# Designing a minibinder against 2-amino-4-hydroxy-6-hydroxymethyldihydropteridine pyrophosphokinase

The surface this binder covers is built from strands, their connecting loops and nearby helices, and it mixes hydrophobic side chains, charged groups and exposed backbone. It belongs to 2-amino-4-hydroxy-6-hydroxymethyldihydropteridine pyrophosphokinase, a folate pathway enzyme, here from Gammaproteobacteria. Every structure and outcome below comes from computation, and no binding has been measured.

Target sequence: MSYLAYLGLGANLGQPQQQLSWAVHQLSALPQCQLAAVSRLYRSKPALGSPENQPDYTNAVVAVTTTLPPHQLLQQLQALENQAGRVRVERWGARVLDLDILLYAQDIIKTADLIIPHLELCHRSFVVLPLLDICPTLALPNGTKIASLATATVSDDIHVTADNTWWHSFD

Starting minibinder, 70 residues: MRYLVLSPEQRAELIERFRTDPEAAAAARDIAALQGVDDPEDLADIFVGGYRQSPRYGAEFRFFRELLAR

Predicted structure:
């Protein structure tokens, strides 16, 4: 009935920590969702090959328990993204708020606009490190433990900026 | 319209890049492992689906930005 989902949060415009704190509060208030955990807050450099002059990204992961099916959860996340900011960078570059479904229980989903596990998961430390904050023993549906990934390693391109209480200071 | 649709030529090139471009091949291997698929047509469809879901995914691949610029 209730399923554990891991959600990726990211922002690199305006006041990213305030944007992500707002997002955590909105997620905790969604009907059929309960906040289960919040990772530490991370800052990361734009990926090599990204458009030039991109600001650093601020990232976190939250875990929620939910009775919403995956596509309905996606619709709720998209609504929050729209509410947070009406500015959309074309295909590249900065965004006011990104909300992604990283994992939904142990499901493997392949549809035109929802792929679970999320494709960024394995090759981005800004996804893997916050996931490990919440669940150090997390395994993907294919059995891979995310702690074993090369991206589970701290690097100069990413660092913790706040402990897991960063979102409590929303006001 | 945020719904990306590749032309037949772009889709064919994406599939070719999975074989010939190291960055694209690495992305294809990740998809194959996560989704349990190995058919090039499925790999291409999932790659595009990942881009629709999260445009940052595709935008971080140089080969894909080049493909879309054509």
């Amino acid at each position: 009935m209730s399923y554990l989902a891991y959600l990726g949060l990211g922002a690199n415009l305006g006041q990213p920590q305030q944007q992500l704190s707002w997002a955590v509060h909105q997620l905790s208030a969604l009907p059929q969702c309960q906040l289960a955990a919040v990772s530490r807050l991370y800052r990361s450099k734009p990926a090599l090959g990204s458009p030039e002059n991109q600001p650093d990204y601020t990232n976190a992961v939250v875990a929620v328990t939910t009775t919403l099916p995956p596509h309905q959860l996606l619709q709720q996340l998209q609504a929050l993204e729209n509410q947070a900011g009406r500015v959309r960078v074309e295909r590249w570059g900065a965004r006011v708020l990104d909300l992604d479904i990283l994992l939904y229980a142990q499901d493997i989903i392949k549809t035109a606009d929802l792929i679970i596990p999320h494709l960024e998961l394995c090759h981005r430390s800004f996804v893997v490190l916050p996931l490990l904050d919440i669940c150090p023993t997390l395994a993907l549906p294919n059995g891979t433990k995310i702690a074993s990934l090369a991206t589970a390693t701290v690097s100069d391109d990413i660092h913790v900026t706040a402990d897991n209480t960063w979102w409590h200071s929303f006001d | 319209m945020r719904y990306l649709v590749l032309s037949p030529e772009q889709r064919a090139e994406l599939i070719e890049r999975f074989r010939t471009d190291p960055e694209a091949a690495a992305a294809a291997r990740d998809i194959a492992a996560l989704q349990g698929v190995d058919d090039p047509e499925d790999l291409a469809d999932i790659f595009v689906g990942g881009y629709r879901q999260s445009p940052r995914y595709g935008a971080e691949f140089r080969f894909f930005r080049e493909l879309l610029a054509r």

Each mutant is made from the running best, at first the starting design, and compared with it. All mutations are in the binder.

## The binder's helices and the target's A112–R124 stretch

What happens with D30->E/E60->D, which lengthens an acid in helix 2 and shortens one in helix 4? The pair is predicted to be severely damaging. Binder D30 only grazes target H123, while binder E60 rests on target A47 and forms a salt bridge with R124, close to the like charge of target E120. The mutant has no reliable placement on the target. A shorter acid may fail to reach R124, but either mutation could be responsible.

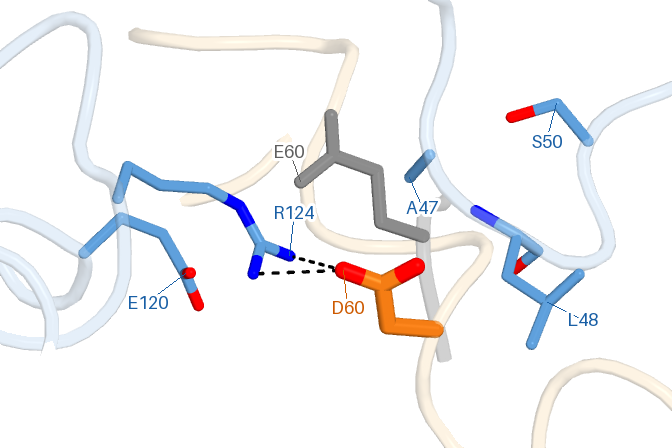
E60->D near target A47, E120 and R124, with the old side chain in gray, the new one in orange and target residues in blue. Dashes in these pictures mark polar contacts in a single prediction; the text counts only contacts that most of the models share.

How does Q53->K/Y57->W fare, in the loop after helix 3 and in helix 4? The modelled interface deteriorates sharply. Binder Q53 lies against target L114 and I115 and hydrogen bonds to the I115 backbone. Binder Y57 covers target L119, E120 and H123, with a backbone hydrogen bond to E120. No dependable complex emerges for the mutant. Lysine puts a charge beside hydrophobic groups and tryptophan needs more room, so both are plausible causes.

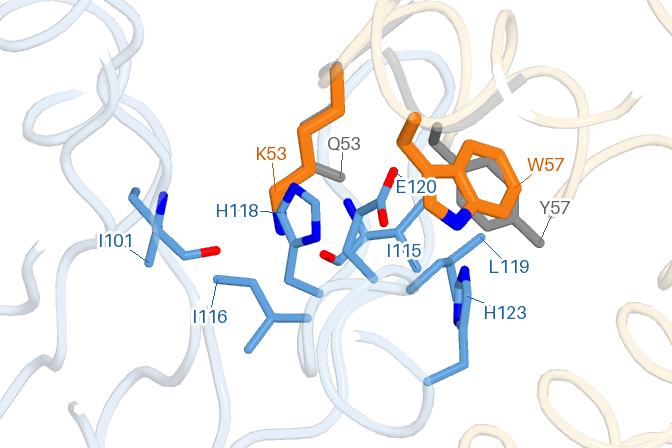
Q53->K/Y57->W, overlaid on the earlier pose, with target I115, L119, E120 and H123.

What does G50->D do in helix 3? It is predicted to be highly damaging. The glycine makes only glancing contact with target I115 and L119, yet with aspartate the binder finds no convincing pose. The likely reason is that glycine lets the helix approach these hydrophobic residues, whereas aspartate adds bulk and a charge that is costly to bury.

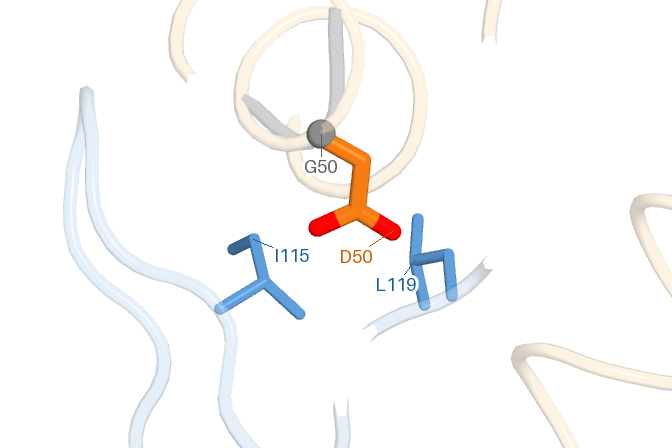
G50->D, overlaid on the earlier pose, with target I115 and L119.

And R52->K, which exchanges one positive residue for another in the same helix? The modelled interface deteriorates. Arginine hydrogen bonds to the backbone of target A112 and leans on D113, whereas lysine merely brushes A112. Elsewhere, binder D30 gains a hydrogen bond to target H123 as binder Y57 stops packing on it. The reach and hydrogen bonding of arginine's guanidinium group seem to matter beyond its charge.

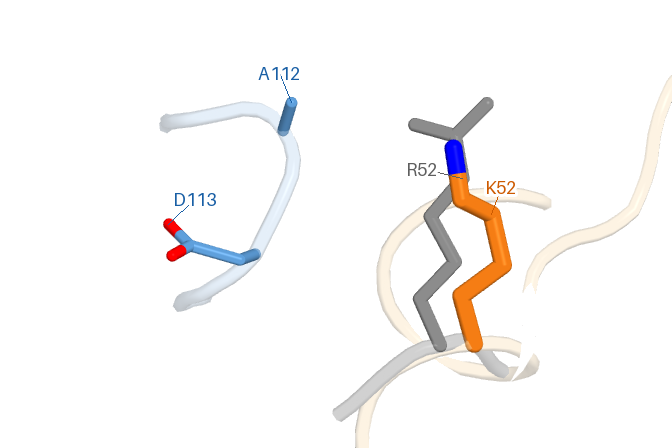
R52->K beside target A112 and D113.

## Around target I115, L119 and E120

What follows from G49->A/E60->R, in helices 3 and 4? This pair is predicted to be advantageous, and it becomes the running best. Binder G49 hardly reaches the target, while alanine's methyl group packs against target A112 and I115. Binder R60 lies along target E120 and forms a salt bridge with it, although it now has a like charge nearby in target R124.

Binder D30 also gains a hydrogen bond to target H123. In exchange, binder L34 and R52 lose their packing on target C122 and D113 respectively, and binder Y57 loses its backbone bond to E120. Filling a small gap and pairing with E120 could each help, and the credit cannot be divided.

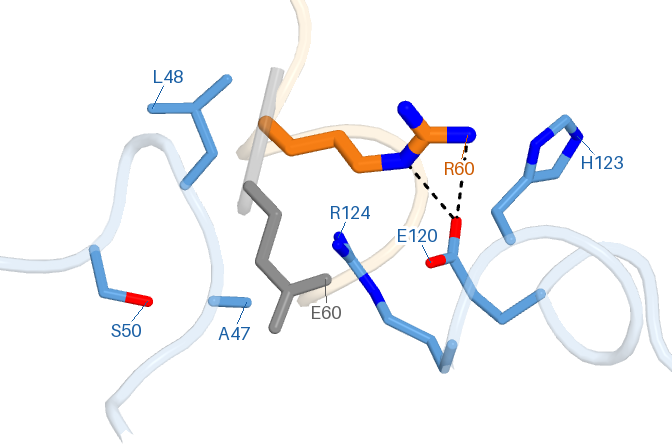
E60->R with target A47, E120, H123 and R124.

With A49 and R60 in place, what is the effect of L34->K/R65->A, in helices 2 and 5? The modelled interface deteriorates badly. Binder L34 packs against target L119, while R65 has no consistent contact in the running best. The mutant cannot be placed with confidence. Replacing a hydrophobic contact with a charge is the more obvious suspect, though R65->A is not tested alone.

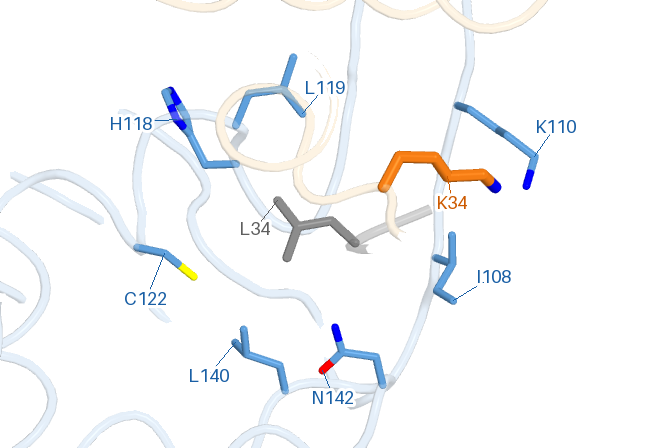
L34->K, overlaid on the earlier pose, with target K110, L119, C122 and L140.

How does the design respond to Q35->E/R60->K, in helices 2 and 4? The prediction is one of severe damage. Binder Q35 hydrogen bonds through its own backbone to target K110 and also bonds to the backbone of target I116, while binder R60 pairs with target E120. The mutant has no trustworthy pose. Glutamate lacks glutamine's side-chain hydrogen bond donor, and lysine may not reproduce arginine's fit despite keeping its charge.

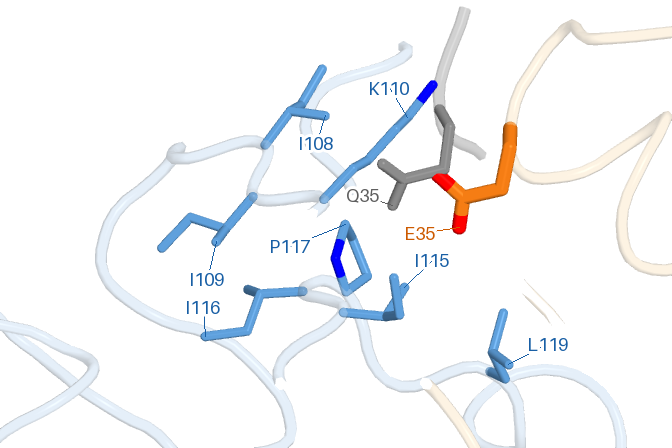
Q35->E with target K110, I115, I116 and P117.

What about L34->Y/Q53->F, which puts aromatic rings in helix 2 and the loop after helix 3? These mutations are predicted to be very damaging. In the running best, binder L34 meets target L119, and binder Q53 both packs against the target and bonds to its I115 backbone. With the rings, no well-defined complex forms. They may be too bulky, and phenylalanine's side chain cannot make glutamine's hydrogen bonds.

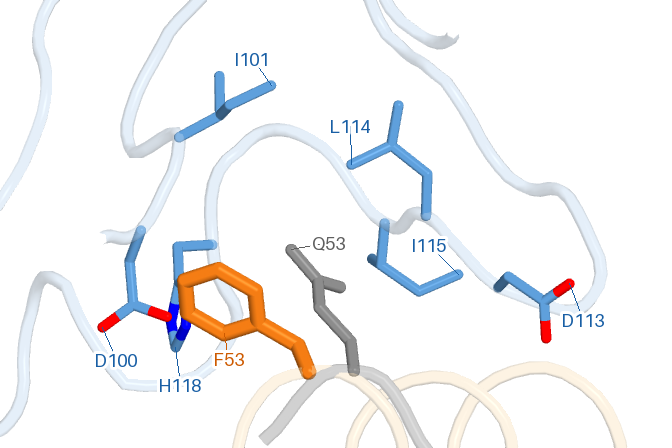
Q53->F, overlaid on the earlier pose, with target D113, L114, I115 and H118.

Where does Y3->W/I31->H lead, near the N-terminus and in helix 2? The modelled interface deteriorates greatly. Binder Y3 has no lasting target contact, but I31 sits against target L119, and the mutant's placement is uncertain. A polar imidazole is probably a poor partner for that leucine, although tryptophan could also disturb the binder's own fold.

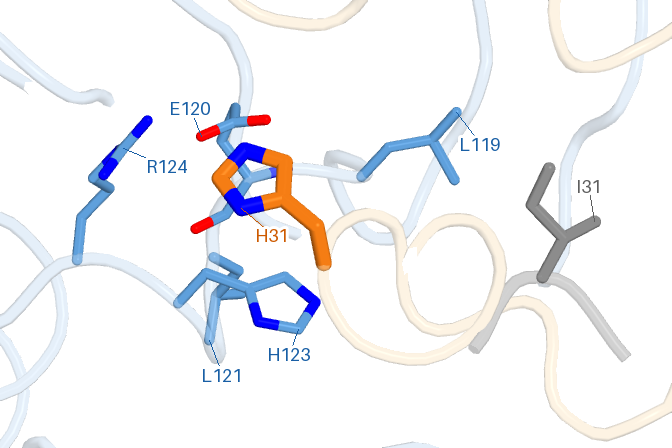
I31->H, overlaid on the earlier pose, with target L119, E120 and H123.

## Helix 2 and the target's I108–H123 stretch

What comes of Y3->R/Q35->R, adding arginines near the N-terminus and in helix 2? The combination is predicted to be strongly damaging. Binder R3 makes a new salt bridge with target D113. Binder R35 keeps a hydrogen bond to the target's I116 backbone and adds one to P117, but lacks Q35's link to K110. Binder A33 loses its backbone bond to target N142, while binder D30, Q53 and R65 gain contacts.

These contacts do not account for so large a decline. An arginine near target K110 may be unwelcome, but that is a guess.

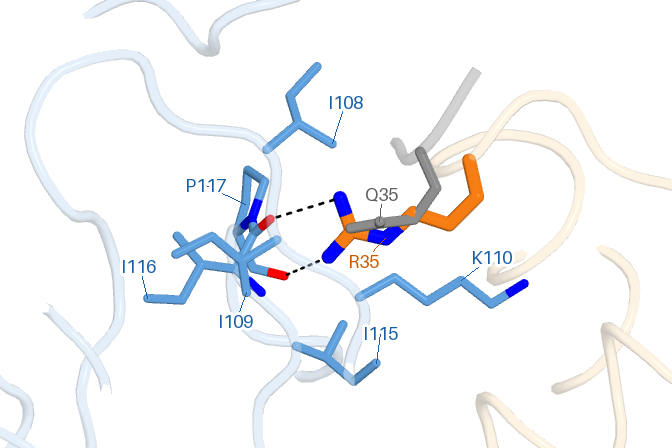
Q35->R with target K110, I116 and P117.

What does Q35->F do on its own? It is predicted to be tolerated, with essentially no net change, and the running best stays as it is. The ring gives up glutamine's hydrogen bonds and spreads over target I108, K110, I115, I116, P117 and L119. Meanwhile, binder L34 stops packing on target L119, and binder R60 on target E120. The pocket appears to accept a hydrophobic group, with losses elsewhere perhaps cancelling the gain.

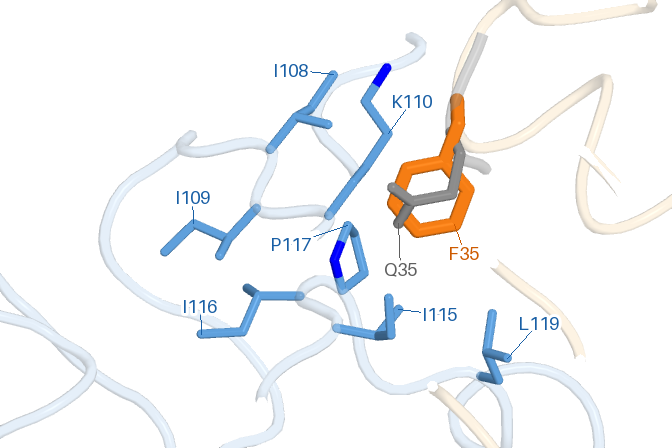
Q35->F among target I108, K110, I115, I116, P117 and L119.

How do the neighbouring helix 2 mutations D30->N/I31->Y turn out? The modelled interface deteriorates steeply. Binder N30 retains the hydrogen bond to target H123 and also packs on it, while binder Y31 keeps the contact with target L119 and adds a hydrogen bond to E120.

The whole binder shifts, however. Its Q53, Y57 and R60 lose their packing on target I115, L119 and E120 respectively, even as binder Q53 and S54 find new hydrogen bonds. Local gains may be costing the design its wider fit.

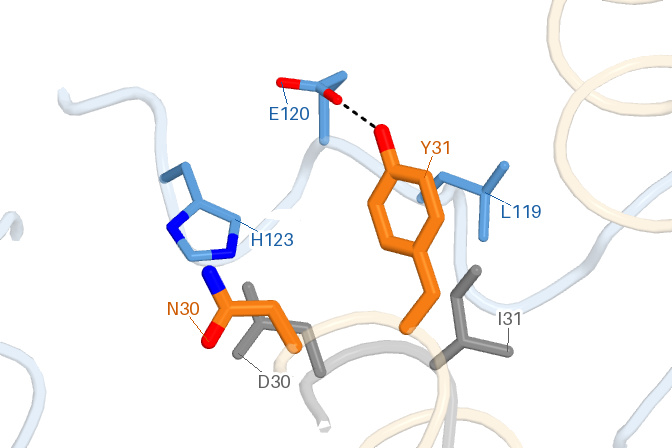
D30->N/I31->Y with target L119, E120 and H123.

Back at position 35, what is the result of Q35->M? The modelled interface improves, making this mutant the running best. Methionine exchanges glutamine's hydrogen bonds for packing against target K110, I115, I116 and P117, with none of the losses elsewhere seen with phenylalanine. A slim, flexible hydrophobic chain probably fills the pocket without displacing its neighbours. That reading also fits the poor predictions for mutants carrying glutamate or arginine here, though each had another mutation.

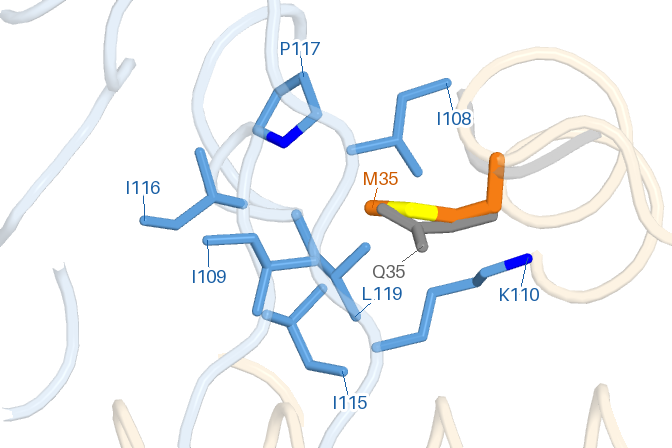
Q35->M with target K110, I115, I116 and P117.

## Helix 3, the following loop and helix 4

With M35 carried forward, what happens on making L43->I/S54->K, in helix 3 and the loop after it? The pair is predicted to be advantageous and is adopted as the running best. Neither leucine nor isoleucine at position 43 holds a steady target contact. Binder S54 only skims target H118, whereas lysine reaches an acidic cluster, forming salt bridges with target E81, D98 and D100 and a hydrogen bond to the L99 backbone.

The pose shifts, and binder Y51 now packs on target L119 and E120 and hydrogen bonds to E120. Binder I46 leaves target L119, while binder Q53 gives up its packing on L114 and its bond to the I115 backbone. Lysine's charge pairing is the likeliest explanation for the gain, but I43 could contribute from within the binder.

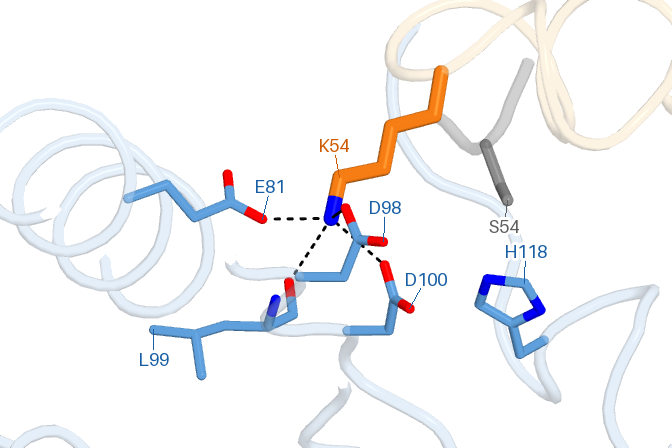
S54->K with target E81, D98, L99, D100 and H118.

What does Q53->V/R60->Q do in that loop and helix 4? It is predicted to be heavily damaging. Binder Q53, which now hydrogen bonds to target Q78, becomes a valine resting on target D113. Binder Q60 hydrogen bonds to target R124 in place of arginine's salt bridge and packing with E120. Binder I46 regains target L119, but binder Y57 loses its packing on target D100. The new contacts seem poor compensation for the lost polar ones, though the mutations cannot be judged separately.

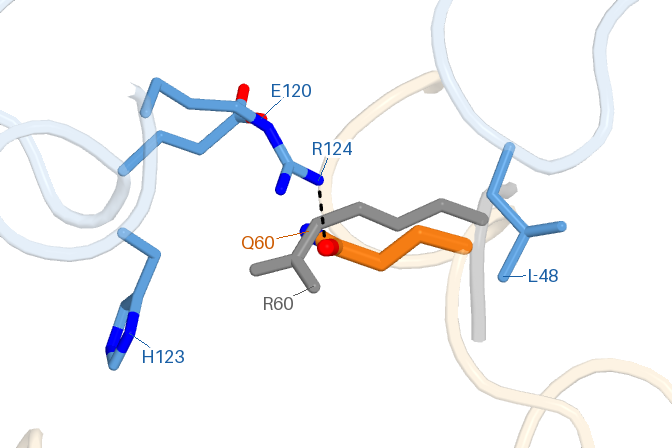
R60->Q with target E120, H123 and R124.

## What the target wants from a binder

The best design overall carries Q35->M/L43->I/G49->A/S54->K/E60->R. Its modelled interface is confidently placed and greatly improved over the start.

Final sequence: MRYLVLSPEQRAELIERFRTDPEAAAAARDIAALMGVDDPEDIADIFVAGYRQKPRYGARFRFFRELLAR

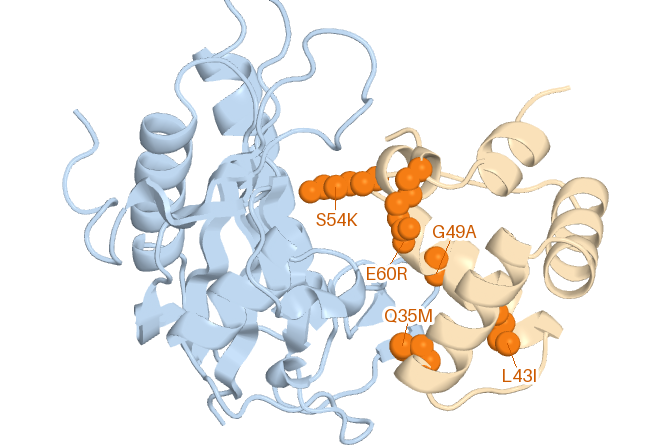
The final complex, with the target in pale blue, the binder in pale orange and side chains that differ from the start as orange spheres.

The predictions favor closely fitted hydrophobic side chains over target I115, P117 and L119, supplied by binder I31, L34, M35, I46 and A49. Position 35 gives the clearest evidence: methionine improves on glutamine, while phenylalanine only matches it. Where helix 3 approaches the target, small residues are favored, with alanine at 49 and glycine at 50.

Facing the target's acids, the predictions favor long, positive side chains. Binder K54 meets target E81, D98 and D100, R56 pairs with D98, and R60 pairs with E120. Both K54 and R60 arrive with another mutation, so their individual benefits are inferred.

Hydrogen bonds complete the modelled interface. Binder Y51 and Y57 combine them with packing, at target E120 and the D98–D100 region respectively. Binder D30 engages target H123, the A33 backbone meets N142, Q53 meets Q78, and R52 holds the A112 backbone.

The predictions most directly discourage aspartate at 50 and lysine at 52. Paired mutations also counsel against charge at 34 or 35, rings at 31 or 34, and replacing Q53, Y57 or R60. Above all, they favor judging the whole fit, since a mutant can add attractive contacts while its modelled interface deteriorates.